Substitutions in a nanobody against a rosid UBN2_3 domain-containing protein

The nanobody covered a largely helical face of its target, a UBN2_3 domain-containing protein from rosids. This surface ran from charged residues at one edge, across a hydrophobic patch of methionine, phenylalanine and valine, to neighbouring loops. All structures and binding outcomes here were computed, not measured.

Target: MSSKSVTTIDFNDTLYLHPSDTPGVNLVNEQLIGNENYGVWSRSMLIALRAKNKIGFIDDYCKKPVVGSPFLDQWERYNAIVLSWIMNTVSKELFSGIVYATNAQHVWKDLKERFDKVNGSRIF

Starting nanobody: QVQLVESGGGLVQAGGSLRLSCAASGSISSIFMMGWYRQAPGKQRELVAAINSNGLTVYADSVKGRFTLSRDNAKNTVYLQMNSLKPEDTAVYYCNVLSDRRYWGQGTQVTVSS

Co-folded model of the target and the binder:
């Protein structure tokens, strides 16, 4: 039970990337438009990502492996899928600003820093 | 398993037009985003245009009004119509697909002579 840590994704589980993990699936009912709905959007996204066992791709615990790592390809697949999910949940205006992104974790942090009212005061 | 077939590049005089196409084939069941990047010699690769599965399209500022991206979902194909071409559009153009990973095409050369 407790052998899974928040810093480790089990990349040795070949079934971890479930066939139902389809790129671009819409995970939320309401697109993110800004700080006015970030709270609802982020809670809905976290519930969906947790159910899909993908939280490690939006927090600091599952970092991109170094070039040459046997886990790099698997990480690239999970990252691409989570990135597409995030990209499909934001408004057109926000999509334009993240279309260049290659890392789901970085996009998640950027959106949180920009729109999370509670965390915005910690940046000073 | 996923293959990107690019076509339509070549040499054209400034002011001319070219149409690039990129077809995705193979064992790919869902594509979220398709688009084009370009890289001129000595420069970093940059986004030219991208279109997602809902038809939402973005363009680089340098090509807005001159380039049009369209997508045929039935054929998993994206087209880039490039009008009013300029010498600074000269680059290798790479198809890019975001699906269960990022896929890149081999690149097609576009050369715009003055």
């Amino acid at each position: 039970m407790s052998s899974k840590s928040v810093t480790t994704i089990d990349f040795n589980d070949t079934l971890y990337l479930h066939p139902s993990d389809t790129p671009g699936v819409n995970l939320v009912n309401e697109q993110l438009i800004g700080n006015e709905n970030y709270g609802v959007w982020s809670r809905s996204m976290l519930i969906a990502l947790r159910a899909k066992n993908k939280i490690g791709f939006i927090d600091d615990y599952c970092k991109k492996p170094v070039v040459g790592s046997p886990f790099l390809d698997q990480w690239e697949r999970y990252n691409a899928i989570v990135l597409s999910w995030i990209m499909n949940t934001v408004s057109k205006e926000l999509f334009s600003g993240i279309v260049y992104a290659t890392n789901a974790q970085h996009v998640w942090k950027d959106l949180k820093e920009r729109f999370d009212k509670v965390n915005g005061s910690r940046i000073f | 398993q996923v293959q990107l077939v690019e076509s339509g590049g070549g040499l054209v005089q400034a002011g001319g037009s070219l149409r690039l196409s990129c077809a995705a084939s193979g064992s790919i069941s869902s594509i979220f985003m398709m688009g084009w990047y370009r890289q001129a010699p000595g420069k970093q690769r940059e986004l030219v245009a991208a279109i997602n599965s809902n038809g939402l399209t973005v363009y680089a500022d340098s090509v807005k009004g001159r380039f049009t991206l369209s997508r045929d979902n039935a054929k998993n194909t994206v087209y880039l119509q490039m009008n009013s071409l300029k010498p600074e559009d000269t680059a290798v153009y790479y198809c890019n697909v975001l699906s269960d990973r990022r896929y890149w095409g081999q690149g097609t050369q576009v050369t715009v002579s003055s």

Numbering is sequential along each chain, not by an antibody scheme. Each mutant was compared with the parent, the best design up to that point.

1. F32L with R102Y was expected to reduce affinity greatly. Binder Phe32, in CDR1, had rested against target Gly24, Ser84, Met87, Asn88 and Phe95, while Arg102, in CDR3, had hydrogen-bonded to the backbone of target Ala101. The mutant could not be placed reliably, so neither replacement's contacts were known.

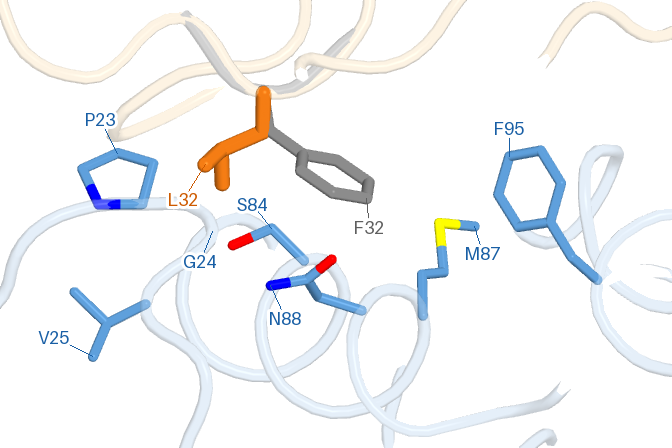
F32L overlaid on the parent's pose near target Met87 and Phe95, with the old side chain gray, the new one orange and target residues blue. The close-ups each come from a single predicted structure, whose polar contacts are dashed; the text goes by what most predictions agree on, which may be fewer bonds.

2. F32Q, S99Y and R101W gave a much poorer predicted binder. Glutamine replaced the Phe32 ring with a polar group, tyrosine enlarged a CDR3 serine that only grazed the target, and tryptophan removed the charge pairing binder Arg101 with target Asp73. No dependable pose emerged to separate these effects.

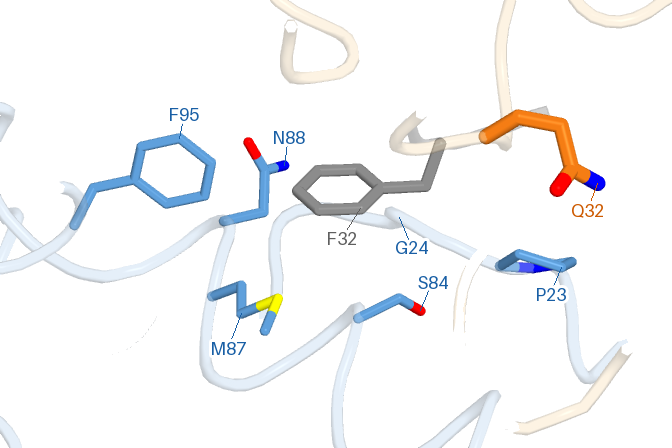
F32Q overlaid on the parent's pose, with target Ser84, Met87, Asn88 and Phe95.

3. With S29R and R101G, predicted binding was improved. Binder Ser29 had lacked a stable contact, whereas arginine reached a target loop, lying against Leu17 and hydrogen-bonding to the backbones of His18 and Asp21. Gly101 gave up the salt bridge to target Asp73, but also removed a positive charge beside target Arg77, possibly a fair exchange. Binder Met33 and Leu98 gained contact with target Met87. This mutant became the parent.

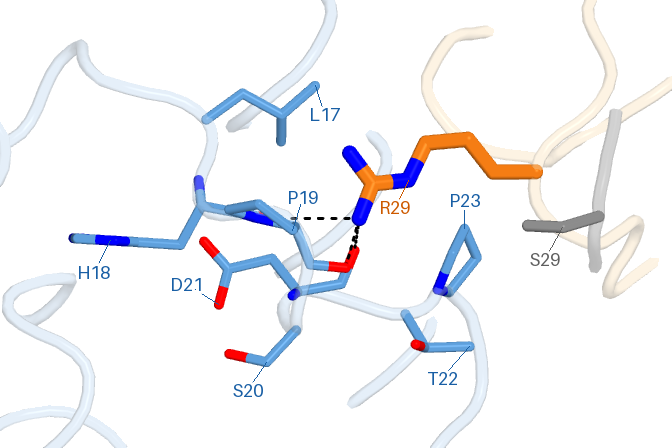
S29R beside the target loop containing Leu17, His18 and Asp21.

4. Predicted affinity fell sharply with R29K, F32V and V58I. Lysine offers fewer hydrogen-bond donors than binder Arg29, valine is branched and smaller than Phe32, and isoleucine added bulk where CDR2 Val58 met target Phe95 and Ser96. The pose was too uncertain to show which mattered.

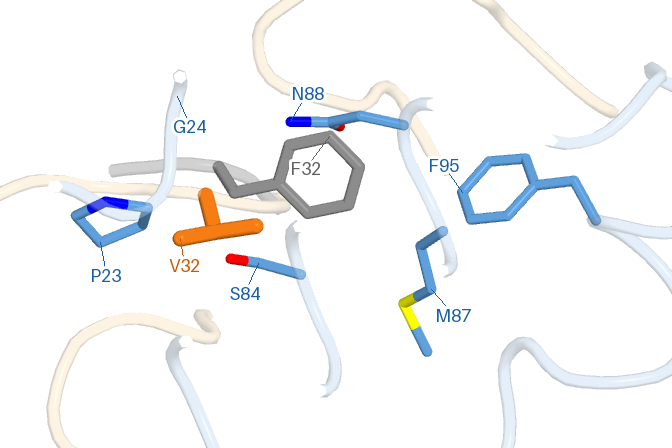
F32V among target Gly24, Ser84, Met87 and Phe95.

5. The predicted effect of S30I and N54L was strongly negative. Both made polar positions hydrophobic: binder Ser30 had brushed target Thr22 and Pro23, and Asn54 had hydrogen-bonded to target Asn88. Leucine's side chain cannot form that bond, although without a trustworthy pose this remained only a possible cause.

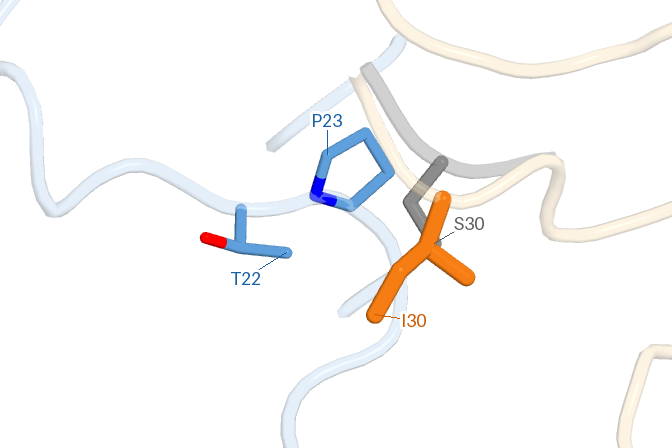
S30I next to target Thr22 and Pro23.

6. L56I plus R102K was expected to reduce affinity substantially. Binder Leu56, in CDR2, had lain against target Lys92 and Phe95, and Arg102 had bonded to the backbone of target Ala101. Both substitutions preserved chemical class while altering shape, yet the model found no convincing placement.

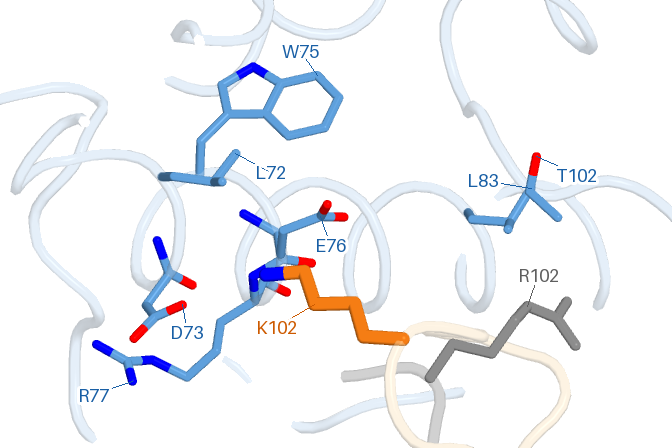
R102K overlaid on the parent's pose, with target Asp73, Glu76 and Arg77.

7. L56T and S99T made a poorer predicted binder. The shorter binder Thr56 kept contact with target Lys92 but lost Phe95, and Thr99, like serine, scarcely met the target. Binder Met33 also lost target Met87, so packing was apparently surrendered with nothing gained in return.

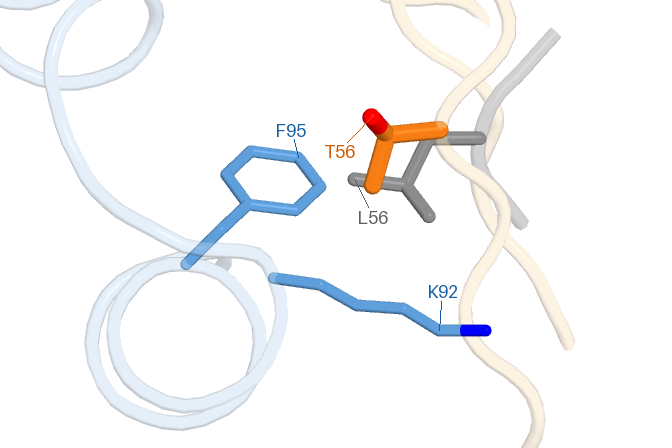
L56T beside target Lys92 and Phe95.

8. F32A, L56N and S99Y were expected to enhance affinity. Binder Ala32 touched only target Pro23 and Ser84, and Asn56 kept Lys92 but not Phe95. Binder Tyr99, however, lay against target Leu17 and Pro23, and its backbone hydrogen-bonded to Ser84. Binder Arg29 and Ser30 gained bonds to target Thr22 and Gly24, respectively, while Asn54 lost its bond to Asn88 and Leu98 its contact with Ala80. Since S99Y had also appeared in mutant 2, context seemed important: alanine may have let the loops settle around the tyrosine. All three substitutions were carried forward.

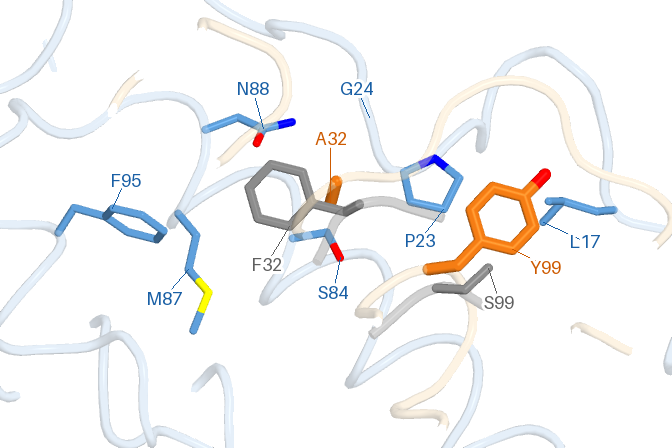
F32A and S99Y with target Leu17, Pro23, Gly24 and Ser84.

9. With S53Q and L98R, predicted binding was greatly reduced. Binder Gln53, in CDR2, kept serine's bond to target Gly24 but exchanged Asn88 for Asn26. Arg98 retained Leu98's contact with target Met87, lost Ser84 and bonded to the backbones of target Val99 and Ala101. Binder Arg102 lost those same partners, suggesting that one arginine displaced the other, and Tyr99 lost its bond to target Ser84.

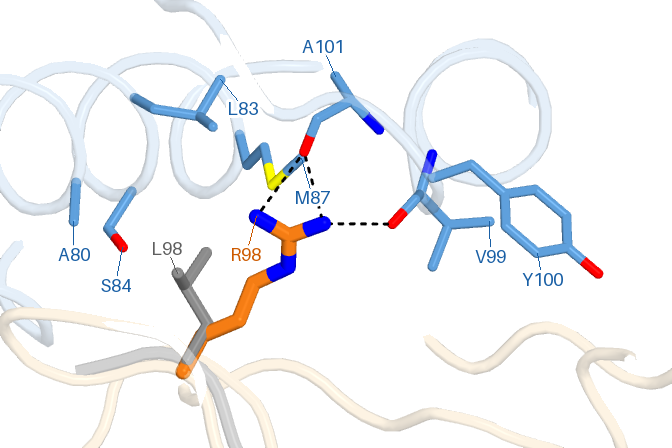
L98R near target Met87, Val99 and Ala101.

10. Predicted affinity dropped steeply with S53T and N56E. Binder Thr53 preserved serine's bonds to target Gly24 and Asn88. Glu56 lay against target Lys92 as asparagine had, forming no salt bridge despite the opposite charges. These contacts did not explain the loss.

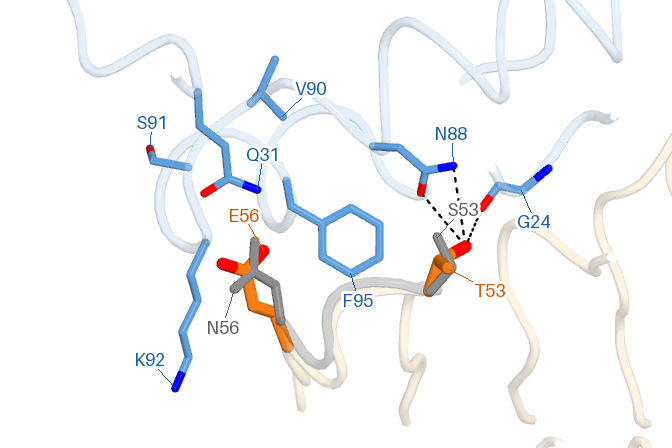
N56E and S53T with target Gly24, Asn88 and Lys92.

11. T57F, Y99F and D100S had a large negative predicted effect. Binder Phe57 met target Lys92 more fully than threonine had, but Phe99 kept only Pro23, losing Leu17 and the bond to Ser84. Neutral Ser100 gave up aspartate's salt bridge with target Arg77. Binder Arg29 and Ser30 each lost a hydrogen bond too, so the added packing probably could not repay the polar losses.

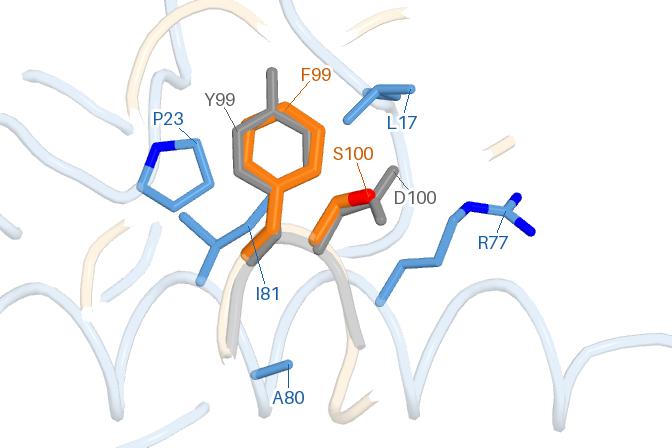
D100S and Y99F with target Leu17, Pro23, Arg77 and Ile81.

12. Restoring two starting residues, through R29S and G101R, gave a far poorer predicted binder. Binder Ser29 merely grazed target Thr22, abandoning arginine's hold on Leu17, His18 and Pro19. Arg101 regained target Asp73 but sat near the like-charged Arg77, and binder Tyr99 lost its bond to Ser84. This supported the pair from mutant 3 without separating their contributions.

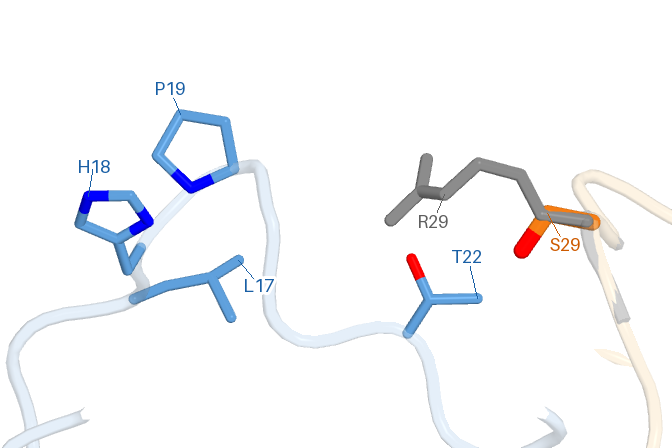
R29S beside target Leu17, His18, Pro19 and Thr22.

13. For I31L with D100F, predicted binding was markedly reduced. Binder position 31 stayed at the fringe of target Gly24. Phe100 touched more of the target than aspartate had, adding Leu17 and Pro23, but could not form the salt bridge with Arg77. Binder Tyr99 again lost its bond to Ser84, perhaps because two rings crowded one patch.

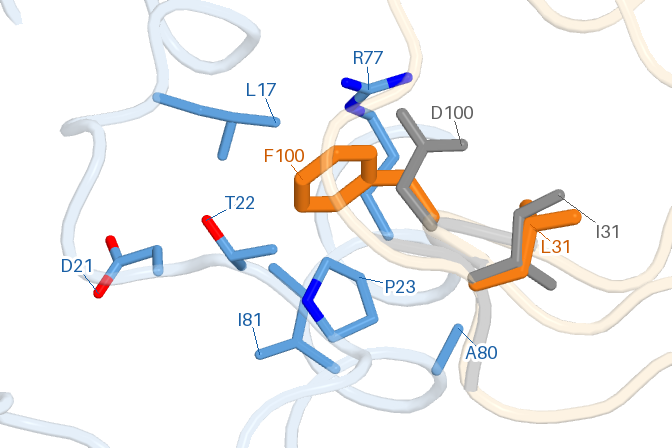
D100F and I31L with target Leu17, Pro23, Arg77 and Ile81.

14. V58A, D100Y and R102K were expected to reduce affinity considerably. The pose shifted. Binder Ala58 still met target Phe95 and Ser96 and added Val99, but Tyr100 traded target Arg77 and Ile81 for Ala80. Lys102 kept neither of arginine's backbone bonds, to target Val99 and Ala101. Binder Tyr37 lost target Tyr100, and binder Tyr99 its bond to Ser84. Removing two polar anchors plausibly loosened CDR3.

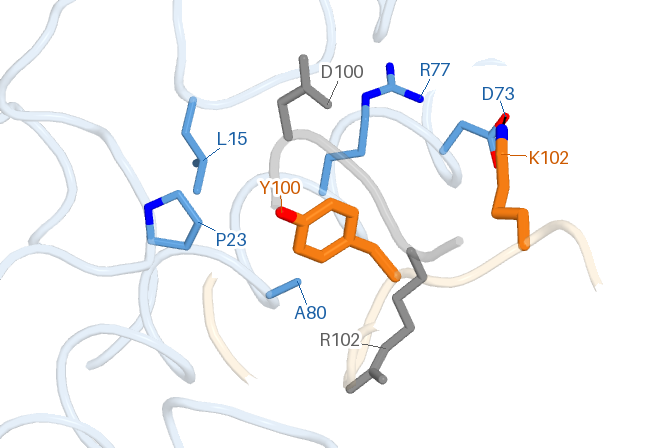
D100Y and R102K near target Asp73, Arg77 and Ala80, with the parent overlaid on the new pose.

15. Predicted affinity rose with M33V and S53T. Binder Met33 had met target Phe95 and Val99, whereas the compact Val33 sat against Met87 and Phe95. Thr53 kept the bonds to target Gly24 and Asn88 and added one from its own backbone to Asn88, though it packed less against Gly24. S53T had also featured in mutant 10, so any benefit could not be assigned to it alone. This mutant became the parent.

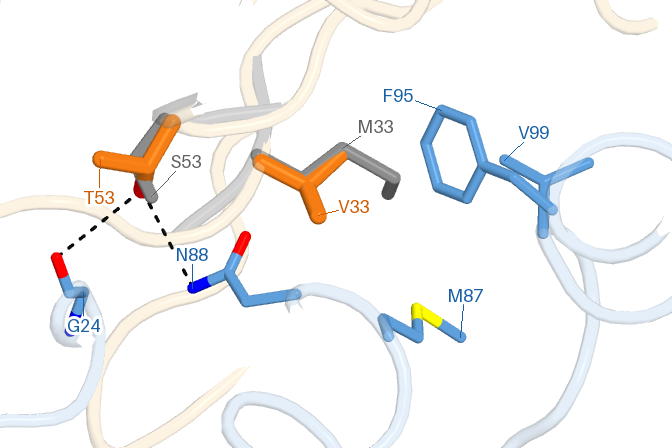
M33V and S53T with target Gly24, Met87, Asn88 and Phe95.

16. N56K with Y99S was a much poorer predicted binder. Binder Lys56 exchanged asparagine's bond to the backbone of target Val90 for one to Gln31, and lay against Ser91 and the like-charged Lys92. Ser99 kept the backbone bond to target Ser84 but lost tyrosine's packing on Leu17 and Pro23. Either repulsion or the missing ring could have been responsible.

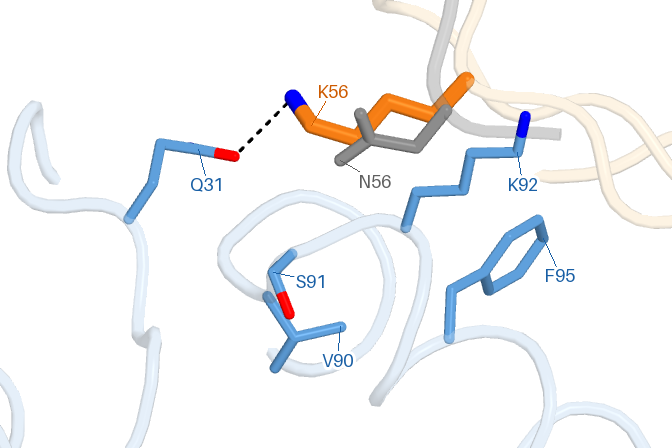
N56K near target Gln31, Val90, Ser91 and Lys92.

The best design was mutant 15, carrying S29R, F32A, M33V, S53T, L56N, S99Y and R101G. It was a far better predicted binder than the starting nanobody, with a confidently modelled interface.

Final nanobody: QVQLVESGGGLVQAGGSLRLSCAASGSIRSIAVMGWYRQAPGKQRELVAAINTNGNTVYADSVKGRFTLSRDNAKNTVYLQMNSLKPEDTAVYYCNVLYDGRYWGQGTQVTVSS

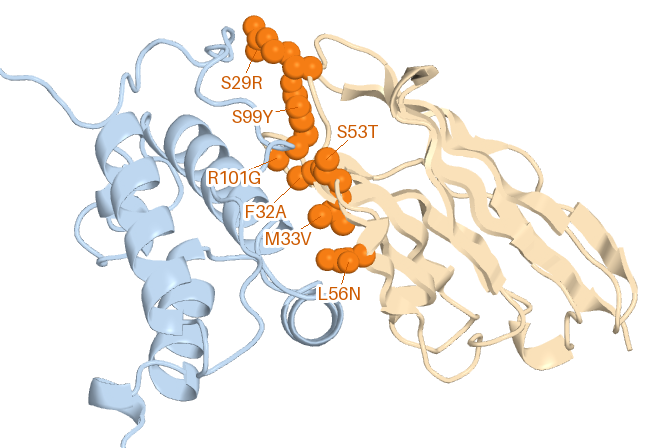
The final complex, with the target pale blue, the binder pale orange and substituted side chains as orange spheres.

The predictions favored a hydrophobic centre ringed by polar anchors. Binder Val33, Ala50, Val58 and Leu98 covered the patch around target Met87 and Phe95, and framework Tyr37 and Leu47 met target Tyr100. The target loop from Leu17 to Gly24 suited a long hydrogen-bond donor at binder position 29, serine at 30 and tyrosine at 99, alongside a small alanine at 32. Neutral polar residues at binder positions 52, 53, 54 and 56 suited the rim around target Asn88. In CDR3, the predictions favored Asp100 opposite target Arg77, glycine at 101 and Arg102 against the backbone of target Val99 and Ala101.

They disfavored designs that removed the acid at binder position 100, replaced Arg29 or Arg102 even with lysine, or put a charge at 56 or 98. Because every mutant combined substitutions, these preferences are best read as belonging to combinations.